Designing a minibinder for MraZ

The target is the transcriptional regulator MraZ from Planctomycetales: MSSELLLGEFRRTIDDRFRLNVPNELASKLAEEGTECVLAKERPGCVSLWEPTAWKARLDASVQIVRTKAEAGRLDHRLADLQRFGRLLSTRHRTVQLAGRGRLVVPEGFREFLKVEPGGEVMVVGAAVCIEIWQIDAWLECLDTQIADFGKLLDELAN

The starting design is a helical minibinder of 65 residues: SREAEVKRAVRRDPELSDAFFDIFAYYQEEEDRKNPGDAEAATRAALDRAVEEMYPRVQRKLRRQ

In silico complex, binder last:
Amino acid sequence: MSSELLLGEFRRTIDDRFRLNVPNELASKLAEEGTECVLAKERPGCVSLWEPTAWKARLDASVQIVRTKAEAGRLDHRLADLQRFGRLLSTRHRTVQLAGRGRLVVPEGFREFLKVEPGGEVMVVGAAVCIEIWQIDAWLECLDTQIADFGKLLDELAN
Amino acid sequence: SREAEVKRAVRRDPELSDAFFDIFAYYQEEEDRKNPGDAEAATRAALDRAVEEMYPRVQRKLRRQ
Repeated sequence: MSSELLLGEFRRTIDDRFRLNVPNELASKLAEEGTECVLAKERPGCVSLWEPTAWKARLDASVQIVRTKAEAGRLDHRLADLQRFGRLLSTRHRTVQLAGRGRLVVPEGFREFLKVEPGGEVMVVGAAVCIEIWQIDAWLECLDTQIADFGKLLDELAN
Repeated sequence: SREAEVKRAVRRDPELSDAFFDIFAYYQEEEDRKNPGDAEAATRAALDRAVEEMYPRVQRKLRRQ
């Protein structure tokens, strides 16, 4: 796996078998061909694709934050919140294979979440540590919102 | 049209579908580099090239049936 950041924006079409081409520029930096990757639900109209080690790191970090808050007593309904967290994690990601020519099959259950139909378009986006796949209208809406916040993000990161 | 014939054959035949996916993906990568500012034009061009390459294969397979 390359240590380079995943960057770029590529428009792609979902075919009749719910397959799409992950651009080689992104796919080759994410993982070797045939590697099992993780597809995760982000929000309606958006899913993310992760190399397994990076996904485990994100998952482990998330679990540690919840445990730390529970140990500090900052979660009023600690057990119920942990149950809800575990339930969401269990239903929001799936192992997928990234095959030749960046072939990715969108699994059942993710098709409705991603809001795609055969012939529909998506934007495949490098998001530094993962690849994101956005239904095209959801991506355009995200850009409108994110551009407004970008200056604030840069100020926070610089300080 | 050639496009309609190819699309119909691809829908019915998994081997043609896999071949078409690979050929279209290849041309889409090339056309993206040629037209970095116009994704619709790149996709249209890639589709046209993939259809033209697949058409003789589709015709040969239909003759065997």

The site on MraZ spans the strands and loops from Glu9 to Pro23, helical Asn24, and Arg101, Arg103, Glu121 and Met123. It is rich in arginine, with a few acidic and hydrophobic side chains mixed in.

Every structure and binding outcome here comes from computation, not experiment. Each candidate carries one mutation and is compared with the parent sequence, the best design so far. The first parent is the starting design, which cannot be placed on the target with confidence.

1. Q: Does Asp22Glu, in the binder's second helix, make it a weaker binder of MraZ? A: Yes, it is predicted to be weaker. The mutation keeps the negative charge and lengthens the side chain by one carbon. Neither version docks convincingly, so there are no trustworthy contacts to explain the loss.

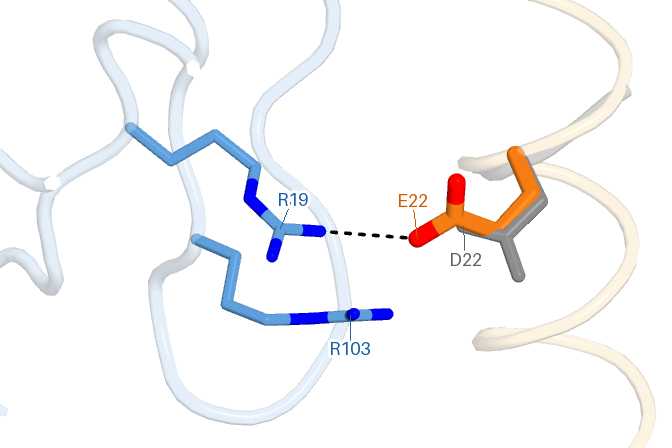
Asp22Glu near target Arg19 and Arg103, with the old binder laid onto the new pose, the old side chain gray, the new one orange and target residues blue. These views use one predicted model apiece and draw its polar contacts as dashes; the discussion ignores those that don't recur across predictions.

2. Q: Does the Gln28Trp candidate bind less well than the parent sequence? A: Yes, less well in the model. A flexible amide on helix 2 becomes a bulky aromatic ring system. Tryptophan can bury a lot of surface, but no reliable binding mode emerges here.

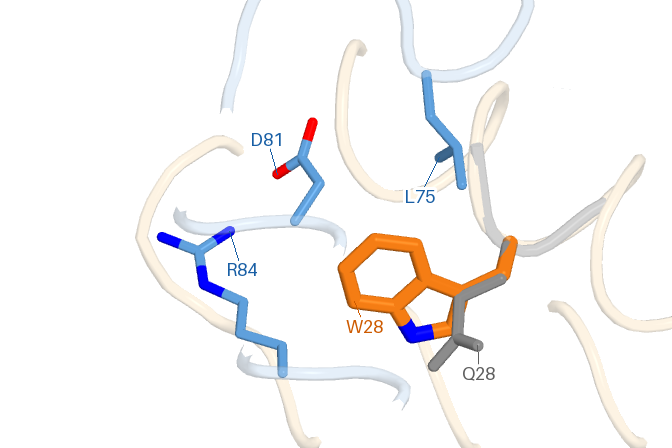
Gln28Trp near target Leu75, Asp81 and Arg84, with the old binder laid onto the new pose.

3. Q: Does Arg11Asn, in the binder's first helix, enhance binding? A: No, predicted binding is about the same. A long, positive side chain becomes short and neutral, and the binder's placement remains uncertain. The parent keeps its arginine.

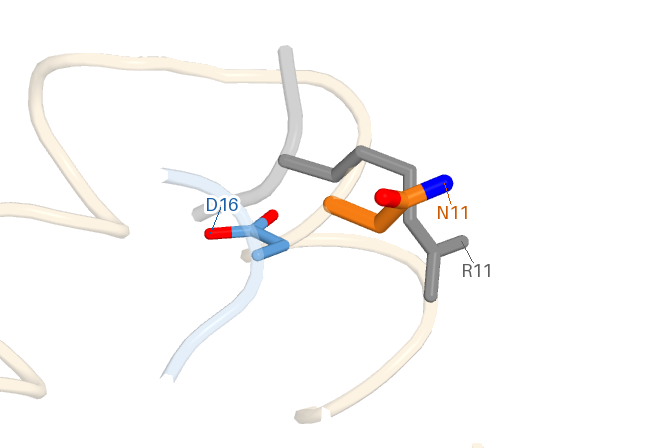
Arg11Asn in the binder, near target Asp16.

4. Q: How does Phe21Asp alter the interaction with MraZ? A: The computed interaction is diminished. Helix 2 trades a hydrophobic ring for a small carboxylate. Losing nonpolar surface may be the cost, though neither pose is dependable enough to confirm it.

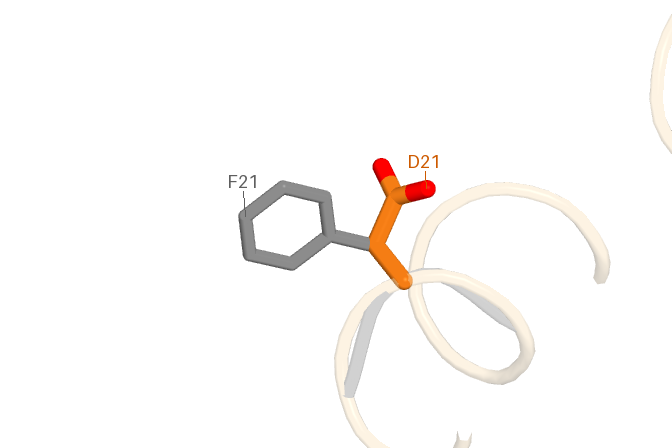
Phe21Asp, with the old binder laid onto the new pose and no target residue close enough to draw.

5. Q: Does Asp32Tyr weaken the binder? A: Yes, according to the prediction. An aromatic side chain replaces a negative charge late in helix 2. With docking unresolved before and after, the loss cannot be traced to a particular contact.

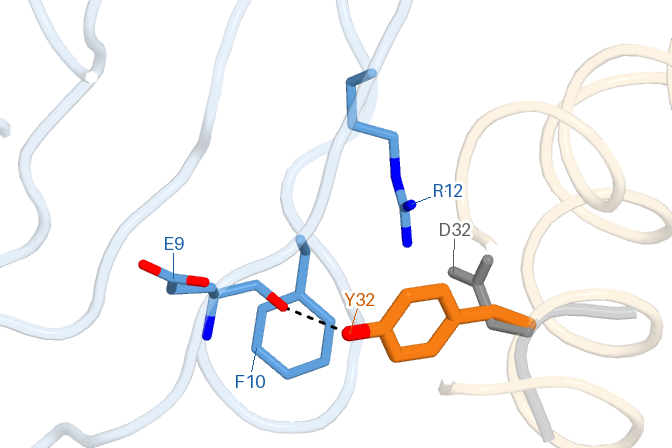
Asp32Tyr near target Glu9, Phe10 and Arg12.

6. Q: Does the Asp18Lys candidate bind less well than its parent? A: Yes, it is expected to bind less well. The mutation reverses a charge early in helix 2. Lysine is plausibly a poor match for an arginine-rich surface, but there is no settled pose to support that inference.

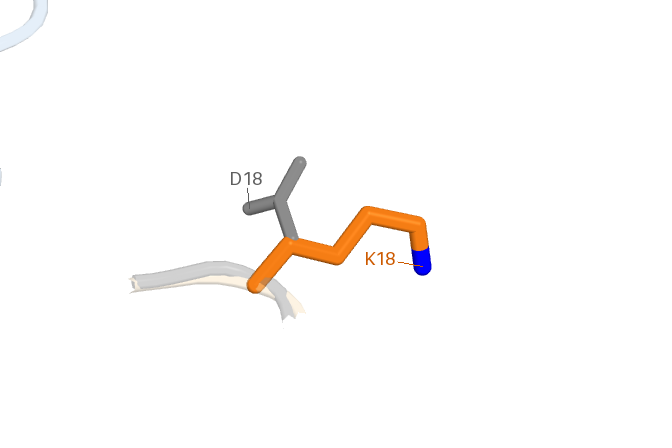
Asp18Lys, with the old binder laid onto the new pose and no target residue within drawing range.

7. Q: Does Ala25Tyr enhance binding to the target? A: No, it reduces predicted binding. A methyl group in the middle of helix 2 becomes a large phenolic side chain. The model still cannot place the binder reliably, so the cause is open.

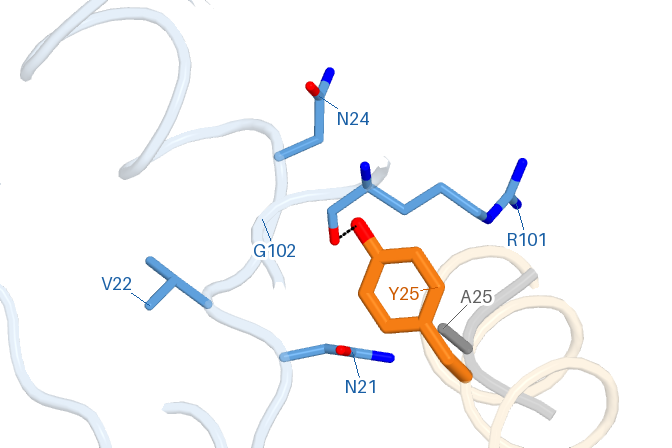
Ala25Tyr near target Asn21, Val22, Asn24 and Arg101.

8. Q: What does Gln28Leu do to the interaction? A: It diminishes it in the model. Leucine generally suits helices, but it gives up the amide's ability to form hydrogen bonds. Like tryptophan, this hydrophobic replacement leaves the binding mode undefined.

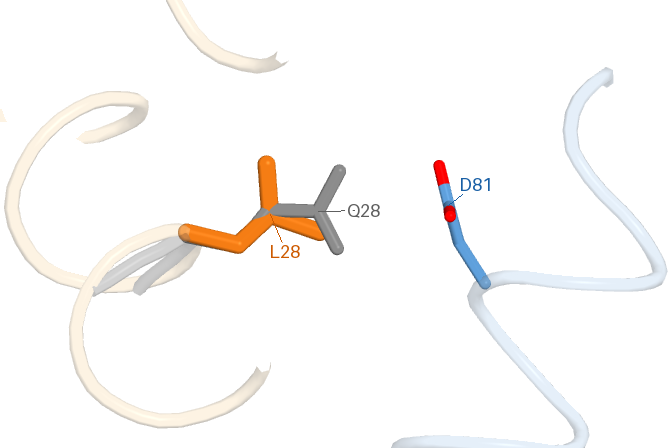
Gln28Leu near target Asp81, with the old binder laid onto the new pose.

9. Q: Does Ser17Gly make this a weaker binder? A: Yes, weaker by prediction. Glycine removes a hydroxyl near the start of helix 2 and makes the backbone more flexible. Either change could matter, and the uncertain poses cannot separate them.

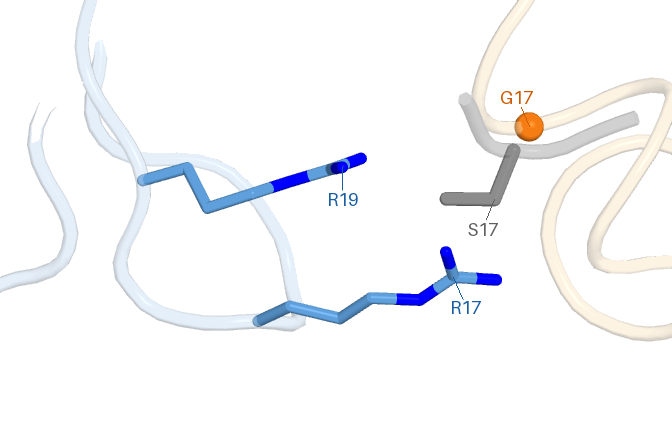
Ser17Gly near target Arg17 and Arg19.

10. Q: Does the Glu29Gln candidate bind less well than the parent sequence? A: Yes, its computed binding is poorer. This helix 2 side chain keeps roughly its shape but loses its charge. That hints that the charge is useful, although neither version has credible contacts.

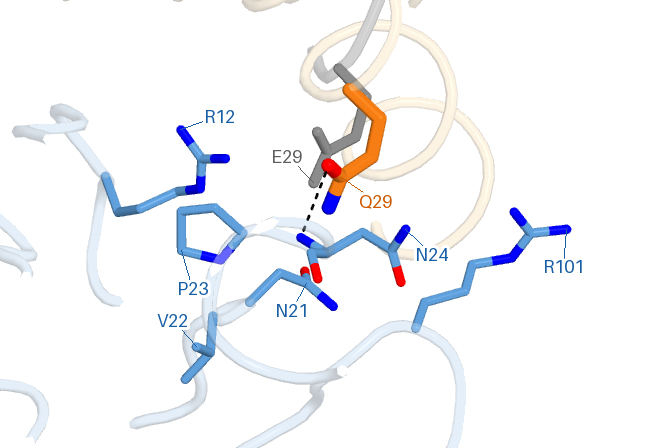
Glu29Gln near target Arg12, Pro23, Asn24 and Arg101.

11. Q: Does Ala25Gln enhance binding? A: No, modelled binding falls, and docking stays ambiguous. Glutamine and tyrosine differ in chemistry but are both larger than alanine, so size may be the problem. The starting design remains the parent.

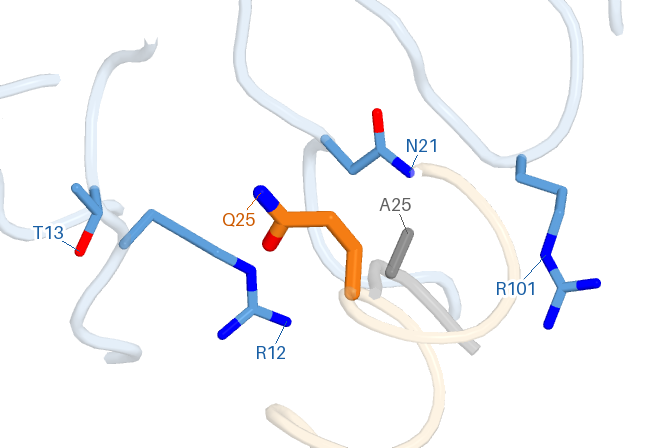
Ala25Gln near target Arg12, Thr13, Asn21 and Arg101.

12. Q: How does Thr43His, in the binder's third helix, alter the interaction? A: The predicted interaction is greatly enhanced. With threonine the binder has no dependable placement. With histidine it settles onto the target, the new residue lying against MraZ's Arg11, Arg12 and Glu121 and hydrogen bonding to its Thr13. Histidine reaches farther than threonine and offers a flat ring with polar nitrogens, which probably lets it anchor on this exposed strand. This candidate becomes the parent sequence.

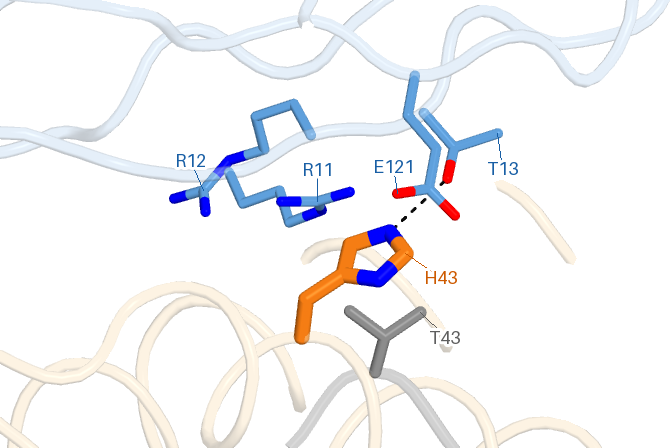
Thr43His near target Arg11, Arg12, Thr13 and Glu121.

13. Q: Does Gln28Asn make the new parent a weaker binder? A: No, it is predicted to make it stronger. Both amides rest against target Arg12, so the contact changes lie elsewhere. Binder Phe24 now meets target Thr13, binder Ala25 meets target Arg101, and binder Glu29 meets target Pro23, while His43 loses touch with target Glu121. The shorter side chain may let helix 2 sit closer. That would fit the poorer showing of tryptophan and leucine, though they were tried on a different parent. Asn28 is carried forward with His43.

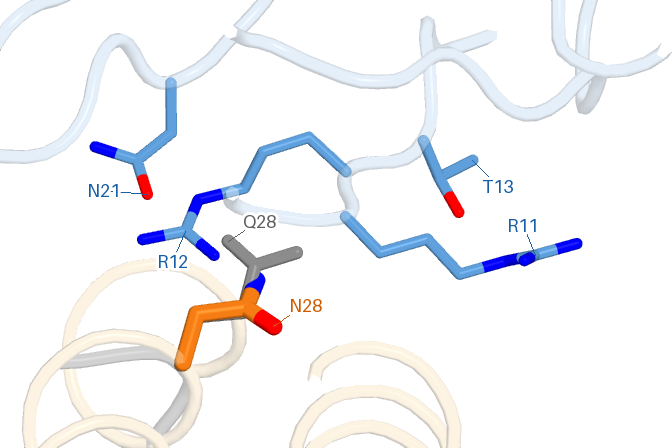
Gln28Asn near target Arg11, Arg12, Thr13 and Asn21.

14. Q: Does the Arg11Lys candidate bind less well than this parent? A: No, about as well in the model. The binder's arginine lies against target Asp16 and forms a salt bridge with it; lysine keeps the contact without the bridge. Together with the earlier asparagine result, this suggests that the position contributes little. The parent is unchanged.

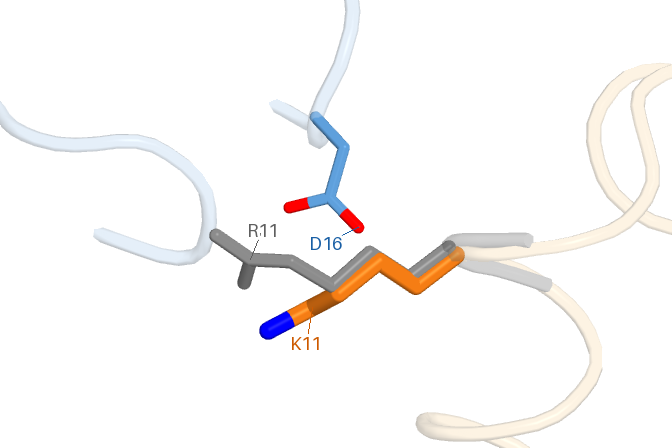
Arg11Lys in the binder, near target Asp16.

15. Q: Does Asp32Tyr enhance binding when His43 and Asn28 are present? A: No, it sharply reduces predicted binding. In the parent, Asp32 sits against target Phe10 and forms a salt bridge with target Arg12. With tyrosine, the whole binder loses its well-defined placement. The missing charge, the added bulk or both could be responsible, consistent with this mutation's earlier result. Asp32 stays.

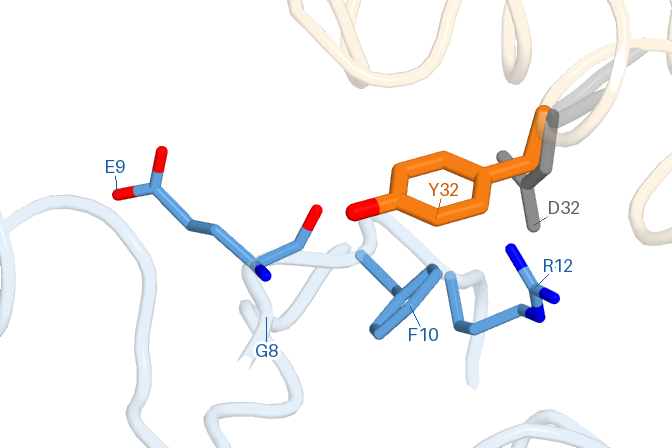
Asp32Tyr near target Glu9, Phe10 and Arg12, with the variant laid onto the earlier design's pose.

16. Q: How does Ala25Val change the interaction? A: The modelled interaction is diminished. Alanine touches target Asn21 and Arg101, whereas valine reaches only Asn21. Farther away, His43 loses its hydrogen bond to the backbone of target Arg11 and its packing against target Thr13. Binder Asp22 gains a salt bridge to target Arg101, Ala39 meets target Arg11 and His43 regains target Glu121, but these evidently do not compensate. The branched side chain may nudge the binder out of position, in line with tyrosine and glutamine also faring worse than alanine. The mutation is not kept.

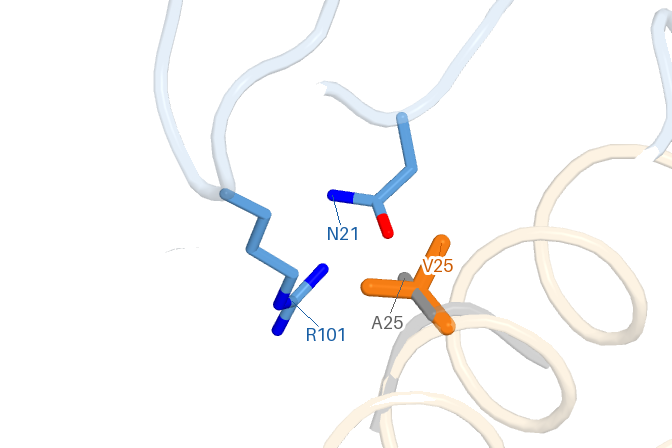
Ala25Val near target Asn21 and Arg101.

The best design overall is candidate 13, which carries Thr43His and Gln28Asn. It has a confidently modelled interface and is predicted to bind far better than the start: SREAEVKRAVRRDPELSDAFFDIFAYYNEEEDRKNPGDAEAAHRAALDRAVEEMYPRVQRKLRRQ

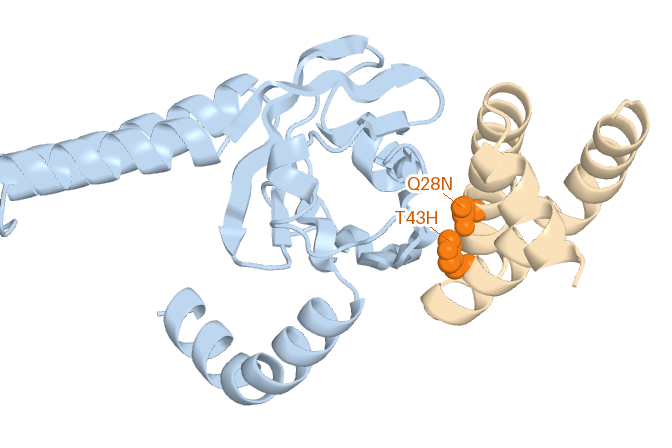
The whole final complex, with the target pale blue, the binder pale orange and the side chains that differ from the start as orange spheres.

What does MraZ want from a binder? The predictions favor a hold on its Phe10 to Thr13 strand from two helices. From helix 3, His43 hydrogen bonds to the target's Thr13 and Arg11 backbone, supported by Ala39 against target Phe10 and Met123. From helix 2, the short amide of Asn28 lies against target Arg12, which also forms salt bridges with binder Glu29 and Asp32.

Elsewhere along helix 2, the predictions favor serine at 17, hydrogen bonding to target Arg17 and Arg19, and an acid at 18, pairing with target Arg19. They also favor the ring of Phe21, spread across target Arg19, Leu20, Asn21 and Arg103, and a small alanine at 25. The evidence for positions 17, 18, 21 and 29 is less direct, since they were mutated only before the binder had a reliable pose. Binder position 11 appears tolerant.

The predictions argue against removing the acids that face the target's arginines, stripping the side chain from 17 or the ring from 21, lengthening Asp22, placing hydrophobic residues at 28, and enlarging Ala25.